# Fitting a minibinder to a bacterial helix-turn-helix

The target, a bacterial helix-turn-helix protein, offers a chemically mixed surface. An exposed phenylalanine and methionine lie among glutamines, serines and positively charged side chains. A binder has to cover the greasy groups while giving their polar neighbors something in exchange for the water they lose. All structures and binding effects here are calculated estimates, still to be confirmed by experiment.

Target sequence: MTPLSIATLRKNMNLSQAEFAQLFGAHFMTISKWERGIVAPSAYQEALLQQFERAVEAKQKQAAEEIKRLLVGAGVVAALAWLFTVK

Starting minibinder, 90 residues: MSEAERRLRRKERLVDEYLAREDAPEVAELDGVPYTRDDIREDLEAFEVSFRLYERGQISRSYHLLNYRSFRRDLAEPLREELEALKRRS

Structure prediction before any mutation:
Amino acid sequence: MTPLSIATLRKNMNLSQAEFAQLFGAHFMTISKWERGIVAPSAYQEALLQQFERAVEAKQKQAAEEIKRLLVGAGVVAALAWLFTVK
Amino acid sequence: MSEAERRLRRKERLVDEYLAREDAPEVAELDGVPYTRDDIREDLEAFEVSFRLYERGQISRSYHLLNYRSFRRDLAEPLREELEALKRRS
């Protein structure tokens, strides 16, 4: 993953660099260096990043599909009600 | 607060002192790596988050110290050298 895509993933997960680092057993300066392009993630860390990215994308896609299904099947009010209850 | 915890807080104050100087350049070279003032602020903020997580019991003292050692080595110590150089020129 690119430095930009790593930063985007972390922000999409709503995590600080210190919180994100916990997922890798790393310190927050490691995350800072990844996002600035100073140090590349290890092969293991890259695999974790890709798994997290796929999970976030799948959750976002699932939410989008559900909104679309509710709108078609149940109407705007139901779709909005679902949207405001999903975090 | 232990002496070790006071030393951690001193490194935060060092970075704050650097950022407060009007004569500090927009880009500093820390061990050959360019840092903008915003990069420095972001790293300081991340260290502050590490303190809050530790104070809330969400990370161990050992893990917070790992964060501190990296912060000290990669940012605070090189920045101290830059701060001293600025003081010599003023």

The binder meets the site with its second strand, its second and third helices, and the loop between those helices. Each mutant is built from and compared with the current lead, initially the starting design. Residues belong to the binder unless marked as the target's.

## The strand, helices and connecting loop

The first mutant is Y35->W + A46->N + L53->Q. Y35 on the strand lies against target R36, while A46 and L53 on helix 2 touch target F28 and E19, respectively. Predicted binding is reduced. No reliable arrangement of the complex emerges, so the new contacts cannot be read. A bulkier ring or the added polarity could be responsible.

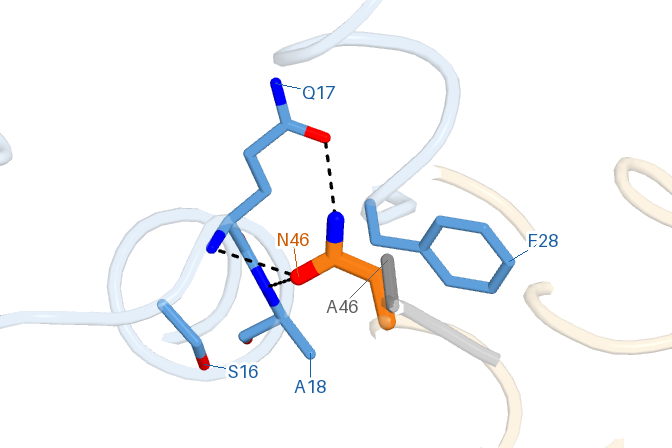
A46->N near target S16, Q17, A18 and F28, with the old side chain gray, the new one orange and target residues blue, as in all close-ups. Only one of the repeated predictions is pictured each time, with dashes for its possible hydrogen bonds; the text follows the consensus of the predictions, so the two can differ.

Q58->M changes a loop residue that only grazes target Q22. Predicted binding is essentially unchanged. The methionine reaches target V72, while V49 loses contact with target S16, so this may be an even trade. The edit is not kept.

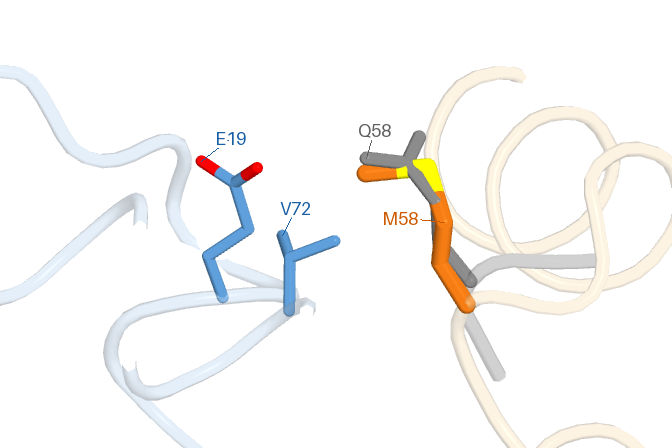
Q58->M with target E19 and V72, the old binder overlaid on the new pose.

Next comes E42->W + D43->S + R73->H. E42 brushes target Q17, D43 touches target M29 and hydrogen-bonds to target S32, and R73 sits near the like charge of target K33. The combination reduces predicted binding, and its placement is uncertain. Shortening D43 or adding a large indole might outweigh any relief of charge repulsion.

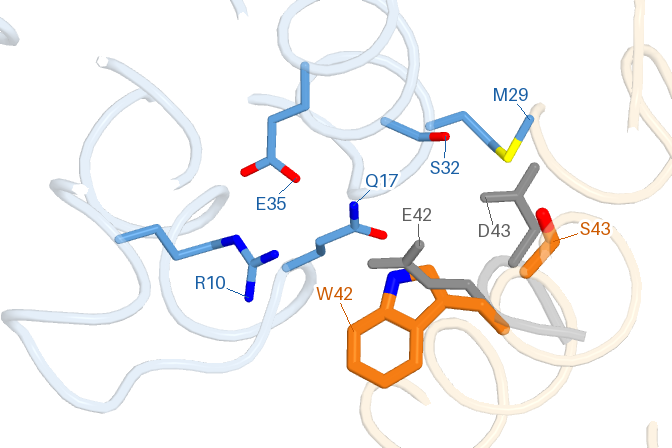
D43->S and E42->W overlaid on the earlier pose, near target Q17, M29, S32 and E35.

In P34->K + L53->Q, the proline's backbone originally hydrogen-bonds to target R36 and the leucine rests against target E19. Predicted binding is reduced, with no dependable model of the complex. Lysine would bring a positive charge near the arginine and loosen the backbone, though the glutamine could also be at fault.

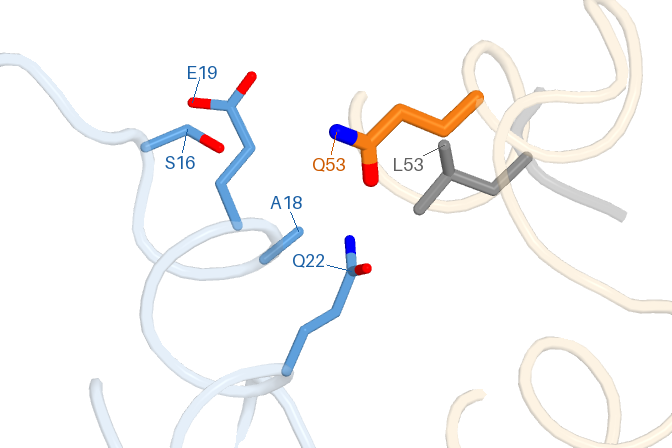
L53->Q beside target S16, A18, E19 and Q22.

Y63->I alters helix 3, where the tyrosine lies against target Q22 and A26 and hydrogen-bonds to the backbone of target A21, Q22 and A26. This edit reduces predicted binding and leaves the docking unresolved. A short, branched side chain probably cannot fill the space that the aromatic ring occupies.

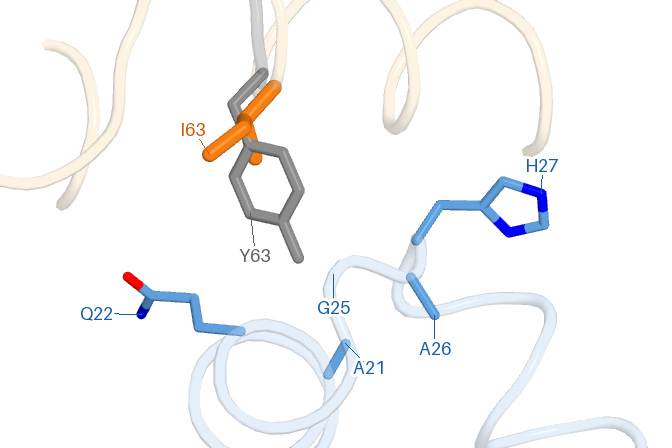
Y63->I overlaid on the earlier pose, with target A21, Q22, G25, A26 and H27.

## Around target R36 and along helix 2

D39->N neutralizes a helix 2 aspartate that touches target R36 and forms a salt bridge with it. Predicted binding is greatly improved, and this mutant becomes the current lead. The asparagine stays against the arginine without the bridge, and P34 gains contact with target I38. On helix 3, R73 is no longer close to target K33, and S70 loses a hydrogen bond to target H27. These contacts do not fully explain the gain, but a neutral group of the same shape may let the binder settle more comfortably.

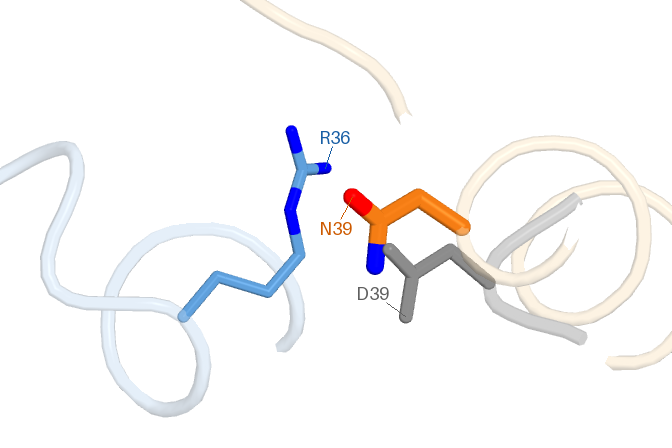
D39->N beside target R36.

A46->V + L53->Y enlarges the residues facing target F28 and E19. Predicted binding is sharply reduced, and the binder finds no convincing position. Branched valine suits a helix less well than alanine, and tyrosine may crowd its neighbors, but the two effects cannot be separated.

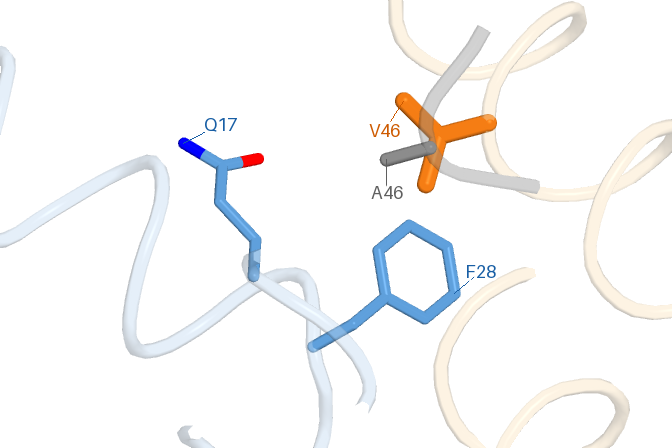
A46->V near target Q17 and F28.

N39->S + H64->Y pairs the asparagine against target R36 with a helix 3 histidine that has no lasting target contact. The result is a large reduction in predicted binding, without a trustworthy structure. Serine may be too short to support the arginine, although the new tyrosine could contribute.

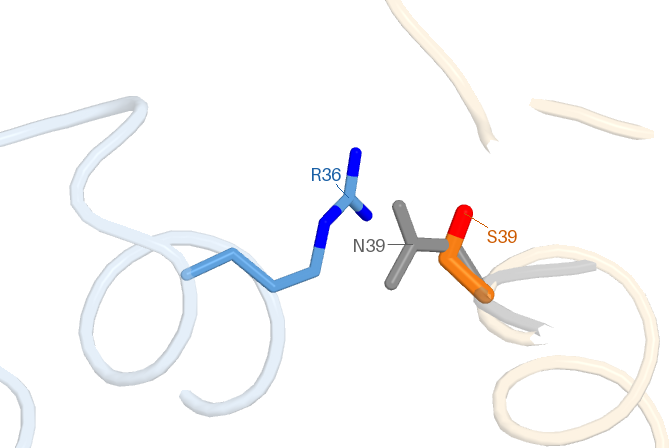
N39->S overlaid on the earlier pose, beside target R36.

Y35->F + A46->E returns to the tyrosine against target R36 and the alanine against target F28. Predicted binding is improved, and both edits enter the current lead. F35 touches target M29 as well as R36. E46 keeps the contact with target F28, reaches target S16 and Q17, and hydrogen-bonds to the backbone of target Q17 and A18. Those residues begin a helix, where exposed backbone NH groups welcome a carboxylate. Such capping is a plausible benefit, though either edit may contribute.

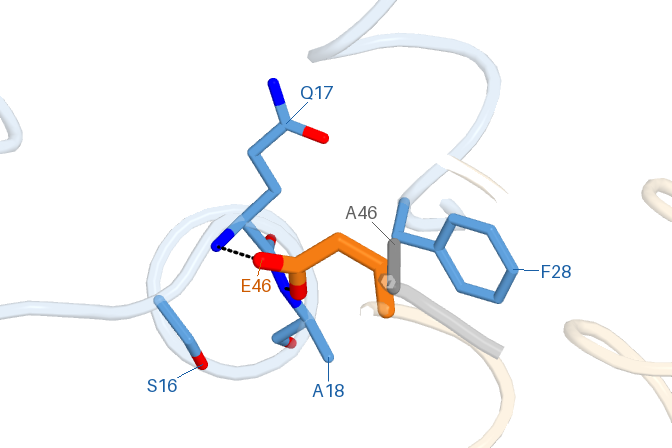
A46->E with target S16, Q17, A18 and F28.

V15->A + F35->Y + E46->A changes a helix 1 valine away from the interface, the ring touching target M29 and R36, and the glutamate bonded to the target backbone. Predicted binding is reduced. Y35 hydrogen-bonds to target R36 but loses M29, and A46 touches only target F28. This supports the value of the preceding pair, provided the loss of valine is not itself harmful.

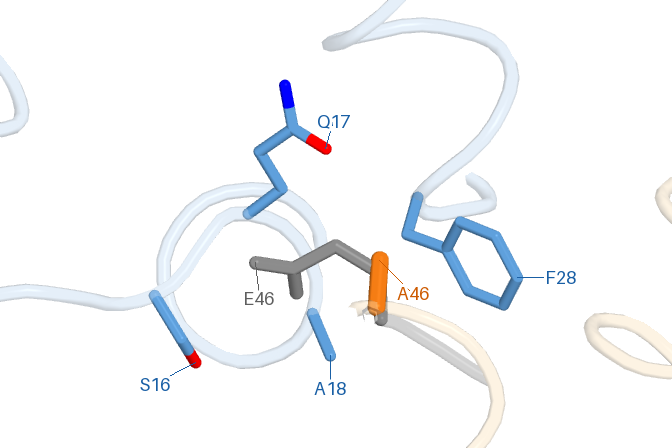
E46->A with target S16, Q17, A18 and F28.

## Helix 3 and the strand's edge

Y63->F removes the hydroxyl from the tyrosine that touches target Q22 and bonds to the backbone of target A21, Q22 and A26. This leaves predicted binding about unchanged, and the current lead stays. The ring now meets target G25, and E46 loses contact with target S16. Given the earlier isoleucine result, the ring seems to matter more than its hydrogen bonds.

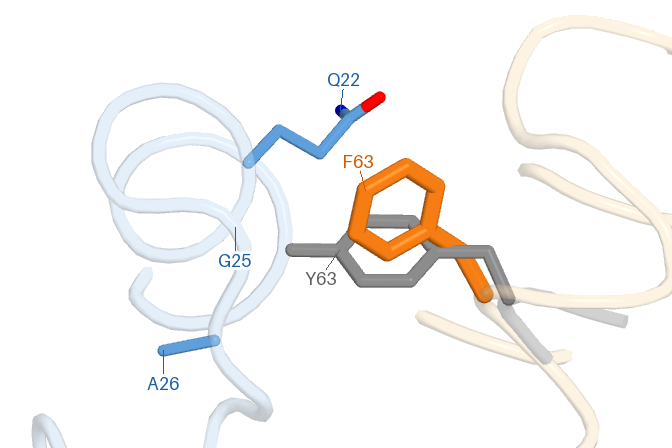
Y63->F with target Q22, G25 and A26, the old binder overlaid on the new pose.

V33->A trims a strand residue resting on target I38. Predicted binding shows no real change. Alanine only skims the isoleucine, suggesting that this peripheral contact contributes little. The valine is retained.

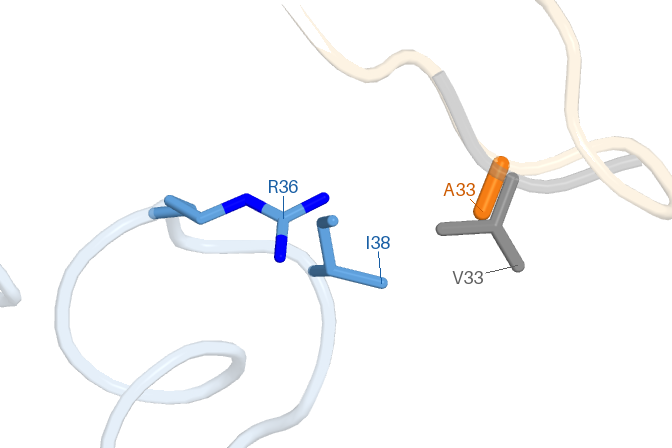
V33->A near target R36 and I38.

Y63->F + S70->G + E77->D falls entirely on helix 3. Y63 touches target Q22 and bonds to the nearby backbone, S70 lies against target H27 and M29, and E77 makes no consistent contact. Together they improve predicted binding, and all are carried forward. F63 stays on target Q22, G70 scarcely reaches the target, and D77 remains free. L66, D74 and L75 gain contact with target A26, K33 and M29, respectively, while E46 loses target S16. Since Y63->F alone is neutral, the gain probably involves the other edits, perhaps because glycine lets the helix sit closer.

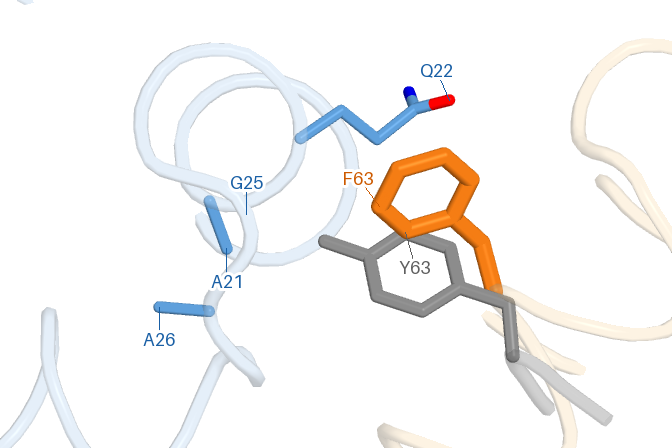
Y63->F with target A21, Q22, G25 and A26.

F63->I + L66->A shrinks the ring against target Q22 and the leucine covering target A26 and H27. Predicted binding is reduced. I63 has no persistent contact, A66 just brushes target H27, and L75 leaves target M29, although E46 regains target S16. Helix 3 likely needs more nonpolar bulk to cover this target loop.

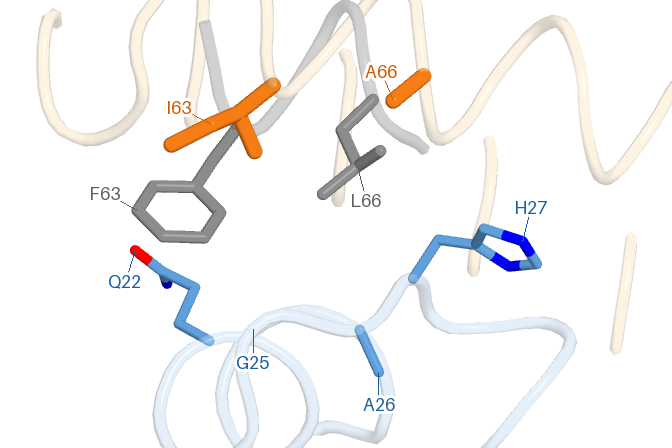
L66->A and F63->I with target Q22, G25, A26 and H27.

I59->Y + D74->W replaces a loop isoleucine touching target Q22 and an aspartate that contacts target M29 and forms a salt bridge with target K33. A steep reduction in predicted binding follows. Y59 hydrogen-bonds to the backbone of target A18, and E46 and F63 add contacts nearby. However, W74 lies against target K33 without pairing its charge, and positions 71, 74 and 75 all lose target M29. Losing the bridge and uncovering the methionine probably outweigh the additions.

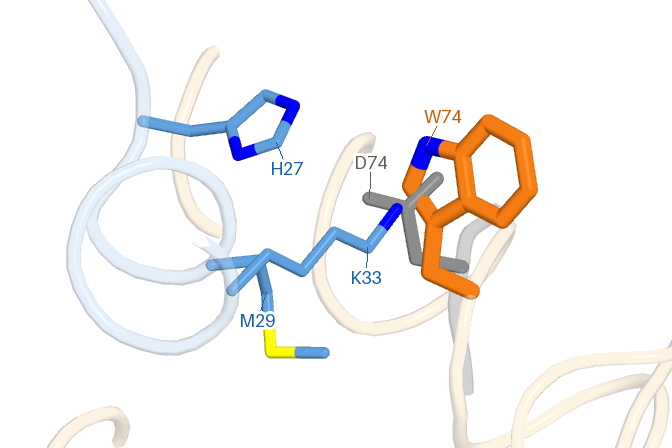
D74->W with target H27, M29 and K33.

## Facing target Q17 and F28

E46->S shortens the glutamate that touches target Q17 and F28 and bonds to the backbone of target Q17 and A18. Predicted binding is reduced. Serine still meets target F28 and hydrogen-bonds to Q17, but the backbone bonds disappear, as does the contact of L75 with target M29. This single edit suggests that glutamate's reach and charge matter beyond simple polarity.

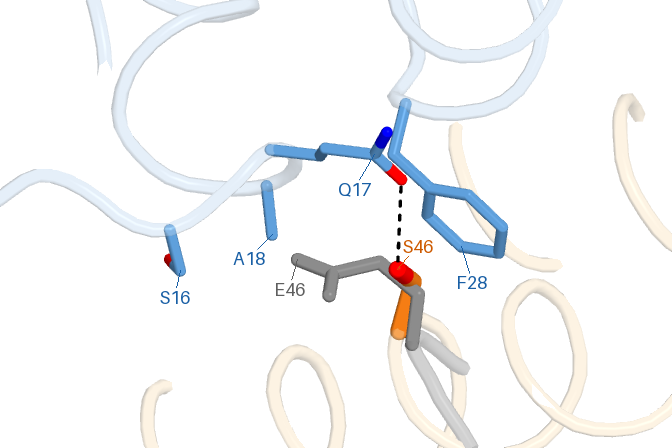
E46->S with target S16, Q17, A18 and F28.

E46->G + F47->L + L53->Q changes the capping glutamate, the ring against target F28 and the leucine against target E19. Here predicted binding is greatly reduced. G46 hardly contacts target F28, L47 still touches it, and Q53 hydrogen-bonds to target S16. F63 and R73 gain contacts, but P34 and F35 lose target R36, and I59 loses target Q22. Such scattered changes suggest that the binder shifts when helix 2 is weakened.

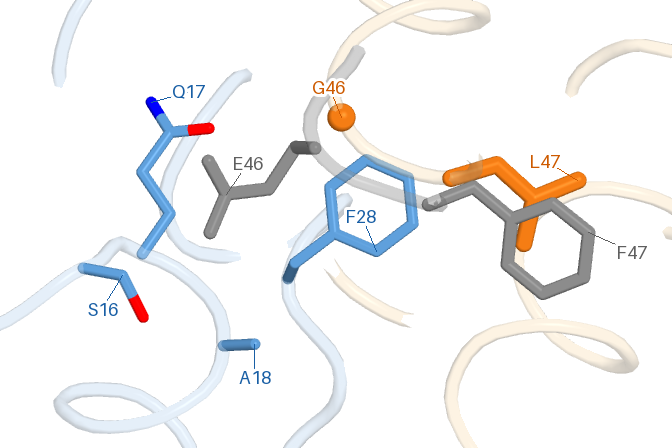
E46->G and F47->L with target S16, Q17, A18 and F28.

N39->Y + E46->R + F71->Y alters the asparagine against target R36, the glutamate at the start of the target helix, and a ring touching target F28 and M29. Predicted binding is heavily reduced, and no credible complex is obtained. Arginine cannot accept hydrogen bonds from backbone NH groups as glutamate does, and either tyrosine might crowd the interface.

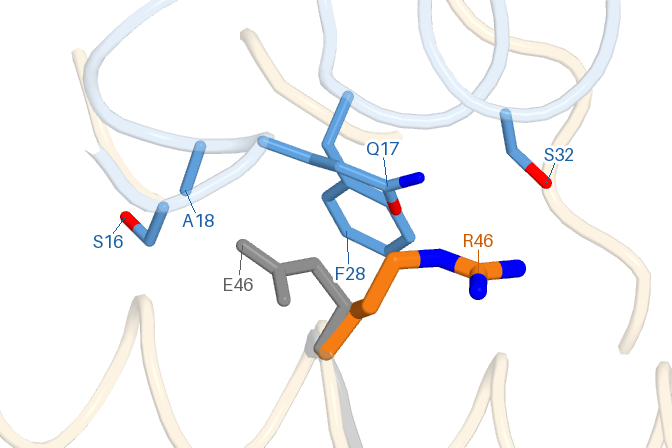
E46->R overlaid on the earlier pose, with target S16, Q17, A18, F28 and S32.

## What this target wants

The best design overall carries Y35->F + D39->N + A46->E + Y63->F + S70->G + E77->D. Its predicted binding is greatly improved over the start, and its interface is modelled with confidence.

Final sequence: MSEAERRLRRKERLVDEYLAREDAPEVAELDGVPFTRDNIREDLEEFEVSFRLYERGQISRSFHLLNYRGFRRDLADPLREELEALKRRS

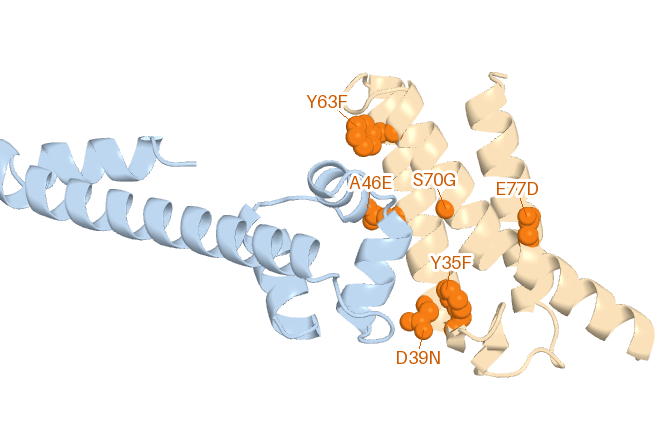
The final complex, with the target pale blue, the binder pale orange and side chains that differ from the start as orange spheres.

The predictions favor nonpolar cover for target F28 and M29, supplied by F35, F47, F71 and L75, with polar partners around it. Glutamate at 46 caps the target helix at Q17 and A18. At 39, neutral asparagine is preferred to aspartate, while target R36 pairs with D43 and the backbone of P34. D74 pairs with target K33, and N67 bonds to the backbone of target F28, though these contacts are not tested individually.

Position 63 favors an aromatic ring, with or without a hydroxyl, and L66 covers the adjacent target loop. Glycine at 70 is favored only as part of a combination. Positions 33 and 58 tolerate the edits tried.

The predictions argue against shortening E46 or placing isoleucine at 63. Less directly, they caution against reversing the charge at 46, replacing L53, or exchanging D43 or D74 for uncharged residues, since these edits appear only in combinations.